# Substitutions in a minibinder against an anaerobic ribonucleoside-triphosphate reductase-activating protein

The starting design is an 88-residue helical minibinder that lays helices 1 and 4 against loops of its target, the anaerobic ribonucleoside-triphosphate reductase-activating protein from the Terrabacteria group.

Target sequence: MASKELRLSGIVEESIVDGEGIRFVVFTQGCPHHCPGCHNPQTHPFEGGFLGDIPALLRQMGENPLLQGLTISGGEPFCQPEALLPLARGAREQGKDVTIYSGYTLEQLLEMAKDHPAILDLLRACDILVDGPYVEQLRDLTLTFRGSSNQRILVLKEVLPPQ

Starting design: RTWLEGVVENFKKYLAKLEKYYDDDDFNKFLEKVGEPLDDVEDDDIDELIDEIQDILDKYSDAFSDKPLSTANKFIDNLEQVADILNR

Co-folded model of the target and the binder:
Amino acid sequence: MASKELRLSGIVEESIVDGEGIRFVVFTQGCPHHCPGCHNPQTHPFEGGFLGDIPALLRQMGENPLLQGLTISGGEPFCQPEALLPLARGAREQGKDVTIYSGYTLEQLLEMAKDHPAILDLLRACDILVDGPYVEQLRDLTLTFRGSSNQRILVLKEVLPPQ
Amino acid sequence: RTWLEGVVENFKKYLAKLEKYYDDDDFNKFLEKVGEPLDDVEDDDIDELIDEIQDILDKYSDAFSDKPLSTANKFIDNLEQVADILNR
Repeated sequence: MASKELRLSGIVEESIVDGEGIRFVVFTQGCPHHCPGCHNPQTHPFEGGFLGDIPALLRQMGENPLLQGLTISGGEPFCQPEALLPLARGAREQGKDVTIYSGYTLEQLLEMAKDHPAILDLLRACDILVDGPYVEQLRDLTLTFRGSSNQRILVLKEVLPPQ
Repeated sequence: RTWLEGVVENFKKYLAKLEKYYDDDDFNKFLEKVGEPLDDVEDDDIDELIDEIQDILDKYSDAFSDKPLSTANKFIDNLEQVADILNR
């Protein structure tokens, strides 16, 4: 199934600016949001990028003792929830936490999950969601790991429905 | 706590982990030279942190450019990213 192939625009092997602690970052390719002032405009096209080799990514993460966790950013990660699921679960199996960014709000993601159950599966494989579109007029560099004040940092085990 | 304080905390954690996990005499001497001033910056003194990072970049930004996958070059790349964010 083509929906299980993960399409990436980039990887950062160790970042100190993409969540709590030192992060392995993947940037997914494809974004429907097109926010003005977007930090990653190269991720907007749904074509392009490269296929992510999830076993290799997990090996790279496991071999680097500096890493605290995986950050999933991009484009819009929730355009590829089935493809991301084994990466998020694999990182959690290594004892790493998972932070995911989305231009959708949690409320939008939960509504979308009614027709696309993999969205909820992916949310449950993550620890932190930073939700909401980047809004240039609300830019605030004083916010913990958010680009604009409308975005929220959500601890998913505290806000998701019970299993 | 603010986003910039989170970046400062990550950066100091990164320095400590580099010293713990990598045994490279030249890189460790480099870290001692640049890391002690950075460790002395208080968590809420962003202006001093910016000054220290910019001094390091002024002196060392190309020092490891011939080794793009080295730990030292990844460190320099992370400093550049922090400086870009802090100067916005």

Along helix 1, binder W3 lies against target L143 to F145, N10 hydrogen-bonds to the backbone of target I16, G19 and G21, and Y14 to target E14. Binder K17, L18, Y21 and Y22 cover target P65 and L66, while helix 4 meets target I16 and V17. All structures and binding changes here are predictions, not measurements. Each mutant is compared with the template, the best design up to that point.

## 1. Positions 1, 78 and 82

The substitutions are R to F at position 1, N to W at 78 and V to L at 82. Binder R1 has no stable contact, N78 grazes target E14 and I16, and V82 rests on I16. The mutant is expected to bind less tightly and is dropped. It cannot be placed reliably, though larger side chains may crowd target I16.

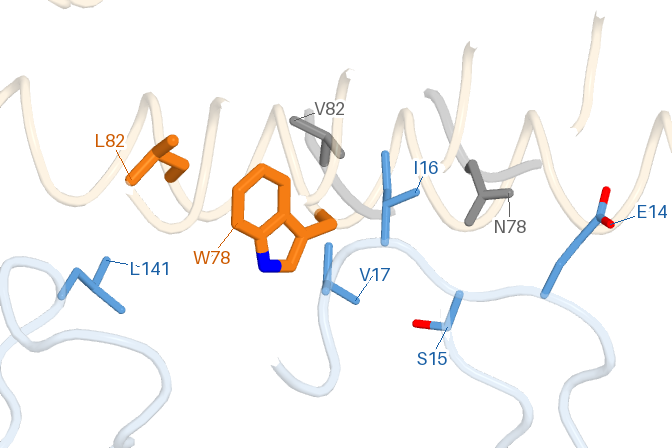
N to W at 78 and V to L at 82, overlaid on the template pose near target E14 to V17, with old side chains gray, new ones orange and target residues blue. These views use one predicted model apiece and draw its polar contacts as dashes; a bond that most other predictions lack is treated as absent in the text.

## 2. Positions 71, 74 and 75

Helix 4 takes T to K at position 71, K to T at 74 and F to L at 75. Of the old residues, only K74 reaches the target, brushing E13 and E14. With these in place, predicted binding rises sharply, and the mutant becomes the template.

Binder K71 forms a salt bridge with target E14 and lies against L66, while T74 skims E14 and L75 makes no lasting contact. Lysine plausibly suits this spot by offering a charged tip to the acid and a hydrocarbon stem to the leucine, although its effect is not isolated. Elsewhere, binder R1 pairs with target E20 and W3 gains a backbone hydrogen bond to target L141. Binder Y14 leaves target L66, and binder E9 approaches the like-charged E20.

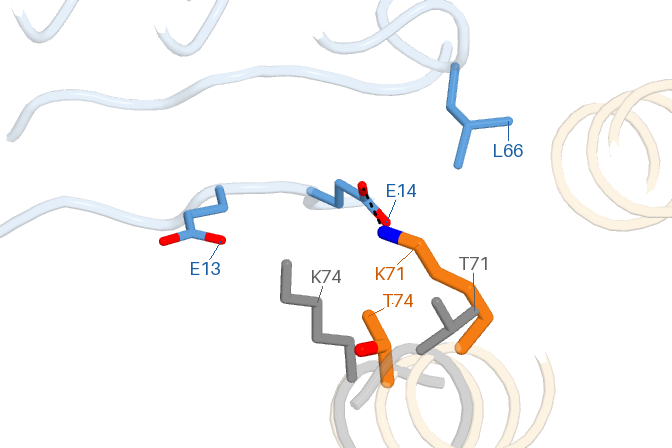
T to K at 71 and K to T at 74, beside target E13, E14 and L66.

## 3. Positions 13, 18 and 88

This mutant carries K to S at position 13, L to V at 18 and R to H at 88. In the template, K13 pairs with target E20, L18 touches L66, and R88 packs against and hydrogen-bonds to H39. Computed binding is much lower. V18 still meets target L66, but S13 loses contact, H88 only grazes target R139, and binder R1 parts from E20. The lost polar contacts probably outweigh relief of the repulsion from binder E9.

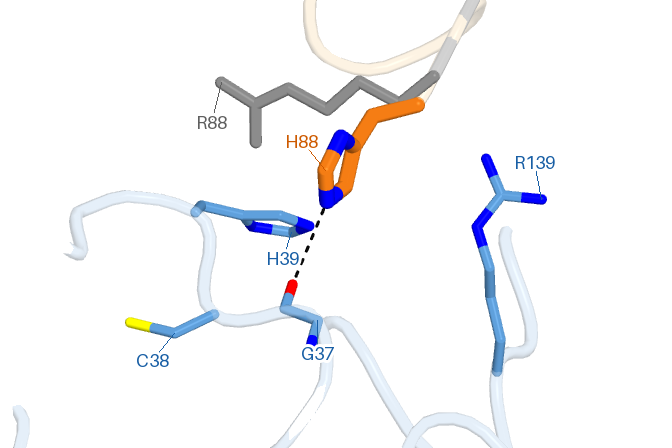
R to H at 88, with target G37, C38, H39 and R139.

## 4. Positions 3, 17 and 88

The substitutions are W to M at position 3, K to M at 17 and R to Q at 88. W3 sits against target V17, L141 and F145, K17 against L66, and R88 against H39. So edited, the binder is predicted to bind far less strongly. No dependable complex emerges, perhaps because contacts at both ends of the binder are disturbed together.

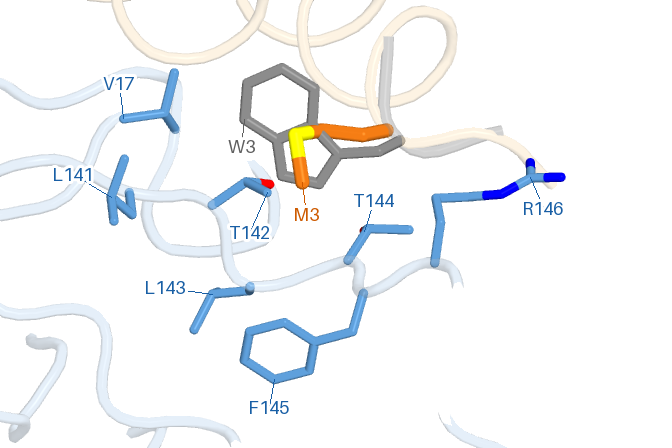
W to M at 3, near target V17 and L141 to R146.

## 5. Positions 9, 71 and 85

Here the changes are E to D at position 9, K to Q at 71 and I to M at 85. E9 lies near target E20, K71 bridges to E14, and I85 touches V17 while its backbone hydrogen-bonds to R139. Modelled binding gets worse. D9 withdraws from the target, and M85 keeps V17 but lacks the R139 bond. Binder Y14 gains target I16. Neutral Q71 only brushes target E14 and L66, suggesting that a long polar side chain cannot stand in for the charge.

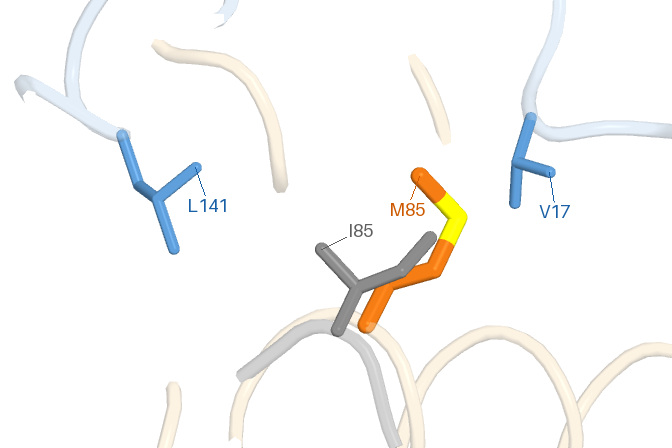
I to M at 85, next to target V17 and L141.

## 6. Positions 11, 85 and 88

This mutant has F to D at position 11, I to L at 85 and R to T at 88, where the old residues rest on target I16, V17 and H39, respectively. It is expected to bind much less tightly. D11 and L85 keep those nonpolar neighbours, while T88 trades H39 for a backbone bond to target R139. Binder W3 and Y14 gain contacts, but N78 loses its hydrogen bond to the target I16 backbone. Placing a carboxylate against isoleucine is probably costly as well.

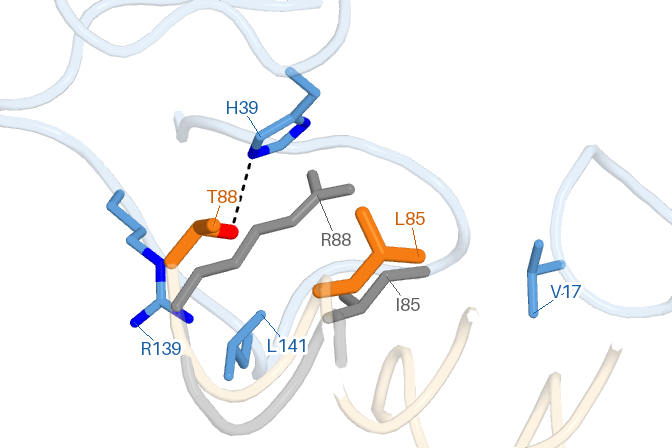
I to L at 85 and R to T at 88, with target V17, H39, R139 and L141.

## 7. Positions 6, 11 and 21

Helix 1 takes G to V at position 6, F to L at 11 and Y to W at 21. G6 scarcely reaches target F145, F11 touches I16, and Y21 covers P65. With these in place, predicted binding stays about level, and the template is retained. V6 now packs against target F145, L11 keeps I16, and W21 spans P65 and L66. These gains may be offset as binder W3 lets go of target L141 and I85 of R139.

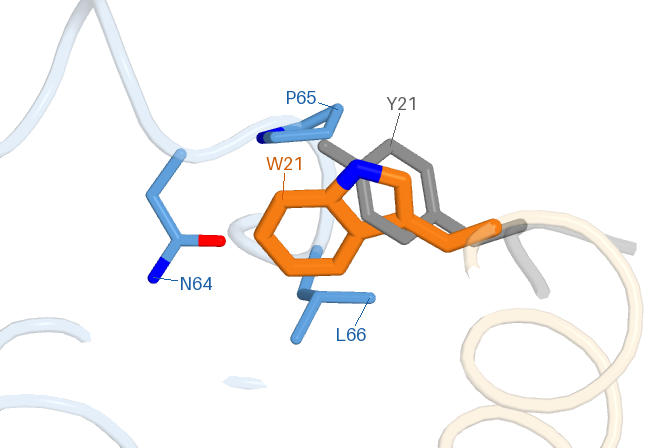
Y to W at 21, beside target N64, P65 and L66.

## 8. Positions 1, 14 and 78

The substitutions are R to Q at position 1, Y to F at 14 and N to I at 78. R1 pairs with target E20, Y14 hydrogen-bonds to E14 and touches I22, and N78 bonds to the backbone of E14 and I16. Computed binding is far lower. The mutant's placement is uncertain, but it lacks a charge, a hydroxyl and an amide that each had a polar partner.

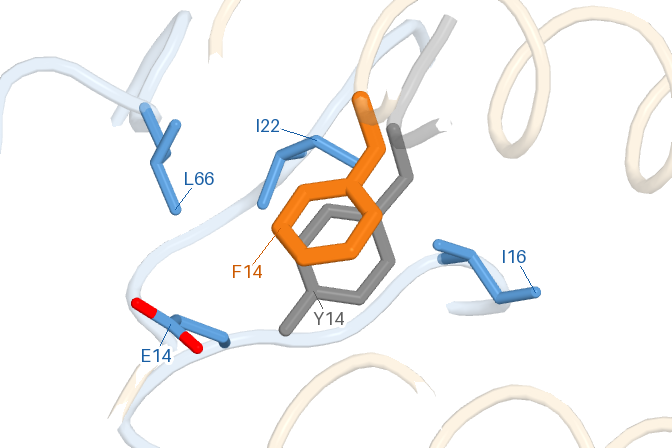
Y to F at 14, among target E14, I16, I22 and L66.

## 9. Positions 11, 78 and 88

This mutant combines F to N at position 11, N to K at 78 and R to A at 88. F11 contacts target I16, N78 holds the neighbouring backbone, and R88 meets H39. The edited binder is predicted to bind much less strongly, with no convincing docked arrangement. One possible cause is that an asparagine amide both donates and accepts hydrogen bonds at short reach, which lysine cannot do.

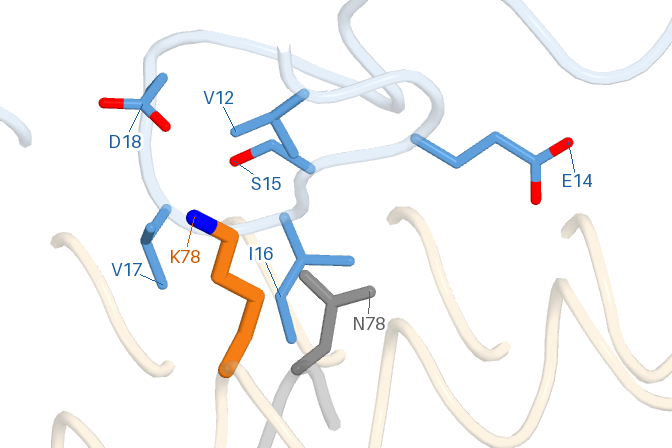
N to K at 78, overlaid on the template pose near target V12 and E14 to D18.

## 10. Positions 7, 14 and 88

The changes are V to F at position 7, Y to I at 14 and R to Y at 88. V7 lies against target I16 and V17, while Y14 and R88 hydrogen-bond to E14 and H39. Modelled binding gets much worse, and the binder's position is unresolved. Phenylalanine may be too bulky at 7, and isoleucine cannot supply the tyrosine's hydrogen bond.

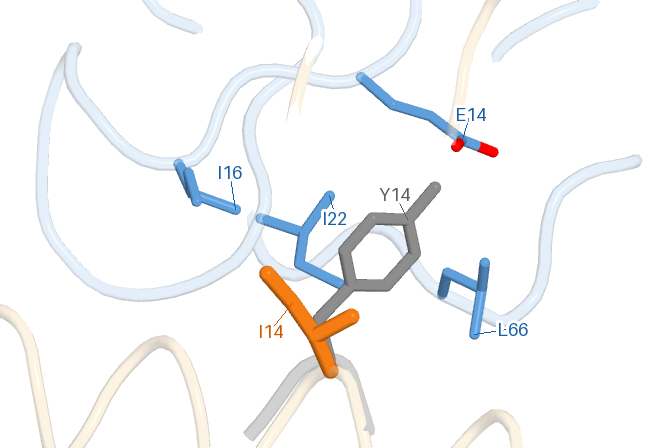
Y to I at 14, with target E14, I16, I22 and L66.

## 11. Positions 6, 10 and 13

Helix 1 takes G to H at position 6, N to E at 10 and K to S at 13. G6 is at the edge of target F145, N10 bonds to the backbone of I16, G19 and G21, and K13 pairs with E20. The mutant is expected to bind far less tightly. Its structure with the target is uncertain, but glutamate cannot donate hydrogen bonds to backbone carbonyls and would add negative charge near target E20.

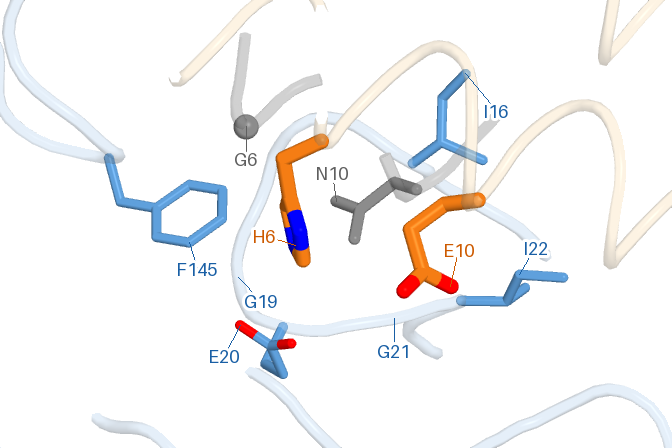
N to E at 10 and G to H at 6, near target I16, G19 to I22 and F145.

## 12. Positions 3, 71 and 74

The substitutions are W to F at position 3, K to S at 71 and T to K at 74. W3 contacts target V17, L141 and F145, K71 engages E14 and L66, and T74 skims E14. With these in place, predicted binding falls steeply. F3 keeps target V17 and F145 but not L141, and S71 has no stable partner. K74 forms salt bridges with target E13 and E14, yet these apparently do not compensate, so the lysine's location may matter more than its charge alone.

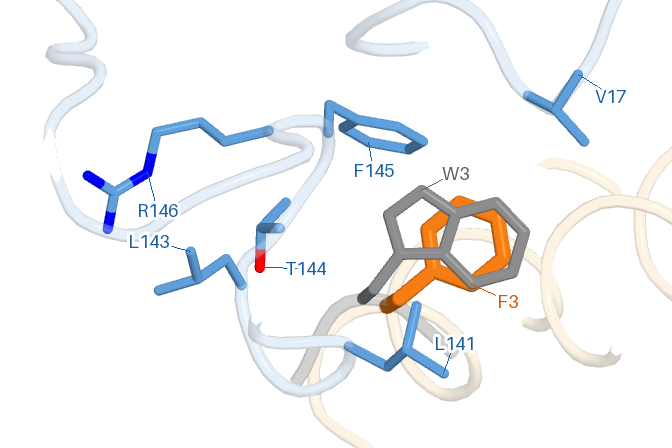
W to F at 3, with target V17, L141 and L143 to R146.

## 13. Positions 71, 86 and 88

This mutant carries K to V at position 71, L to E at 86 and R to A at 88. K71 bridges to target E14, L86 lightly touches R139 and L141, and R88 meets H39. Computed binding is much lower, and no trustworthy complex results. Valine and alanine are presumably too short and nonpolar to maintain the links to target E14 and H39.

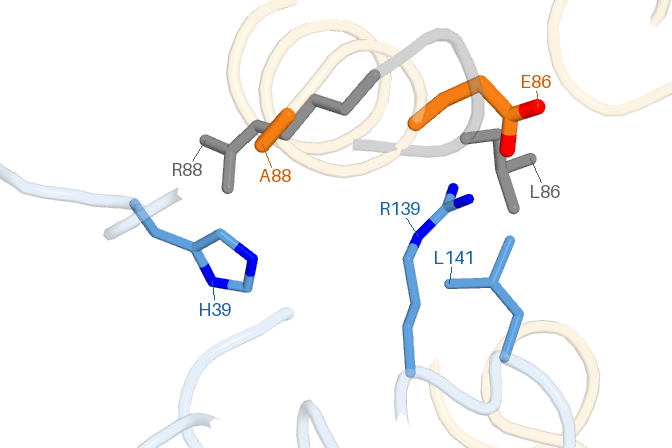
R to A at 88 and L to E at 86, near target H39, R139 and L141.

## 14. Positions 10, 14 and 82

The changes are N to Y at position 10, Y to F at 14 and V to L at 82. N10 grips the target loop's backbone, Y14 bonds to target E14, and V82 grazes I16 and V17. This binder is predicted to bind far less strongly. It settles into no clear orientation, plausibly because a ring fits poorly in the asparagine's place and the hydroxyl at 14 is gone.

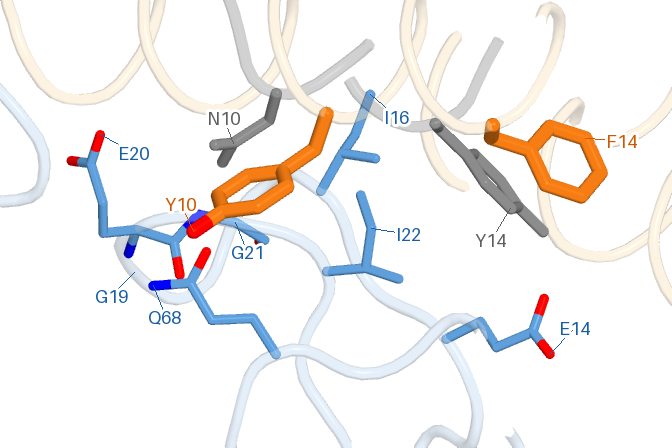
N to Y at 10 and Y to F at 14, overlaid on the template pose near target E14, I16 and G19 to I22.

## 15. Positions 3, 7 and 11

Helix 1 takes W to F at position 3, V to S at 7 and F to G at 11. W3 contacts target V17, L141 and F145, V7 touches I16 and V17, and F11 rests on I16. Modelled binding gets better, and this mutant becomes the template.

F3 preserves the tryptophan's contacts, including the backbone bond to target L141, whereas S7 and G11 only skim the target. Binder N78 gains packing against target S15, and binder E9 no longer sits near target E20. Smaller side chains may let the loop settle differently, but the contacts do not clearly explain the gain. Since F3 also appears in mutant 12, it cannot be credited alone.

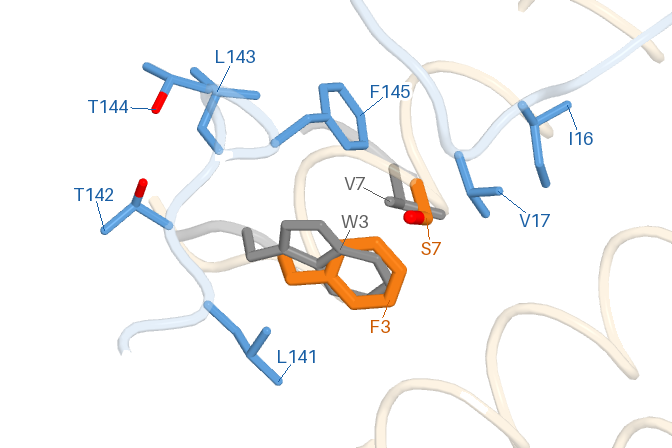
W to F at 3 and V to S at 7, with target I16, V17 and L141 to F145.

## 16. Positions 9, 26 and 71

The substitutions are E to D at position 9, D to E at 26 and K to S at 71. Neither E9 nor D26 has a lasting target contact, while K71 engages target E14 and L66. The mutant is expected to bind much less tightly and cannot be positioned with confidence. Loss of K71 is the likeliest cause, since the other changes are conservative and lie off the interface.

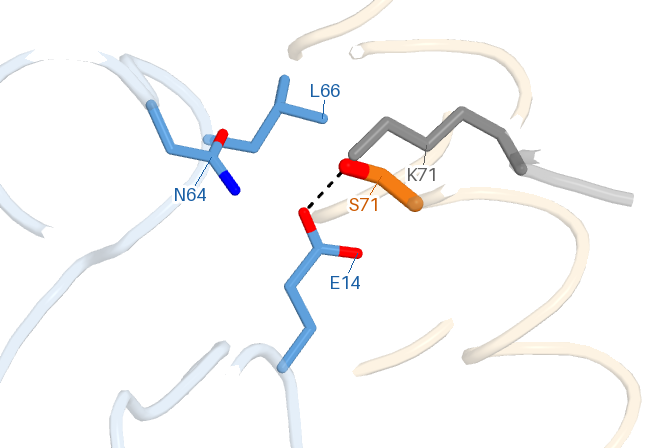
K to S at 71, beside target E14, N64 and L66.

## 17. Positions 13, 21 and 79

This mutant has K to R at position 13, Y to F at 21 and L to Y at 79. K13 now only brushes target E20, G21 and Q68, Y21 covers P65, and L79 grazes I16. With these in place, predicted binding falls sharply. R13 pairs with target E20, F21 spans P65 and L66, and Y79 packs against I16, while binder F3 loses its packing on target L141. The contacts, mostly gains, do not account for the drop.

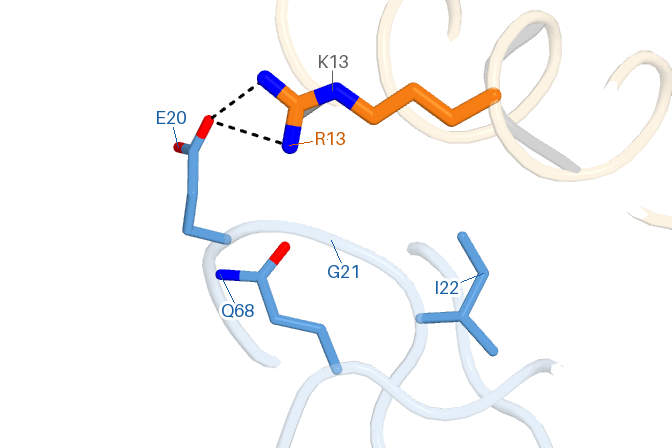
K to R at 13, near target E20, G21, I22 and Q68.

## The final design

The best design is mutant 15, which also carries the substitutions of mutant 2. It is predicted to bind far better than the starting design, through a confidently modelled interface.

Final design: RTFLEGSVENGKKYLAKLEKYYDDDDFNKFLEKVGEPLDDVEDDDIDELIDEIQDILDKYSDAFSDKPLSKANTLIDNLEQVADILNR

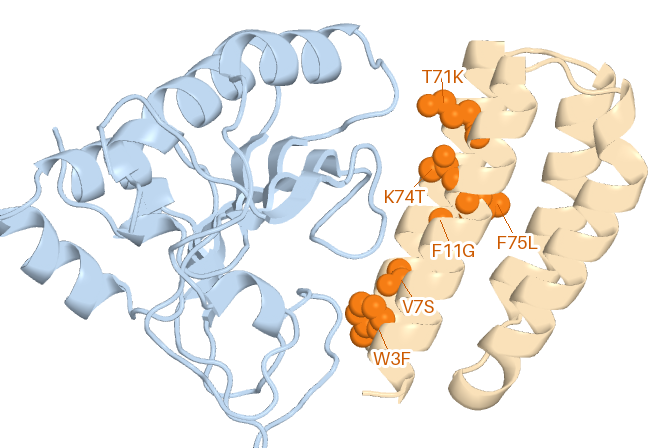
The final complex, with the target pale blue, the binder pale orange and side chains that differ from the start as orange spheres.

## What the target favors

Because substitutions come in groups, individual roles remain inferences. The predictions favor compact amides at binder positions 10 and 78, which hydrogen-bond to the backbone of the target's E14 to G21 loop. They also favor Y14 and K71 meeting target E14, R1 pairing with target E20, and R88 lying against target H39. Every mutant replacing one of these residues fares worse.

Around this polar framework, they favor an aromatic ring at binder position 3 against target V17, L141 and F145, with I85 alongside, and K17, L18 and Y21 over target P65 and L66. Binder positions 7 and 11 can be small, at least together with F3. The predictions argue against added bulk at 10, 78 or 82, an acid facing target I16, and removal of the charge at 71. Extra packing or a new salt bridge does not by itself signal better predicted binding.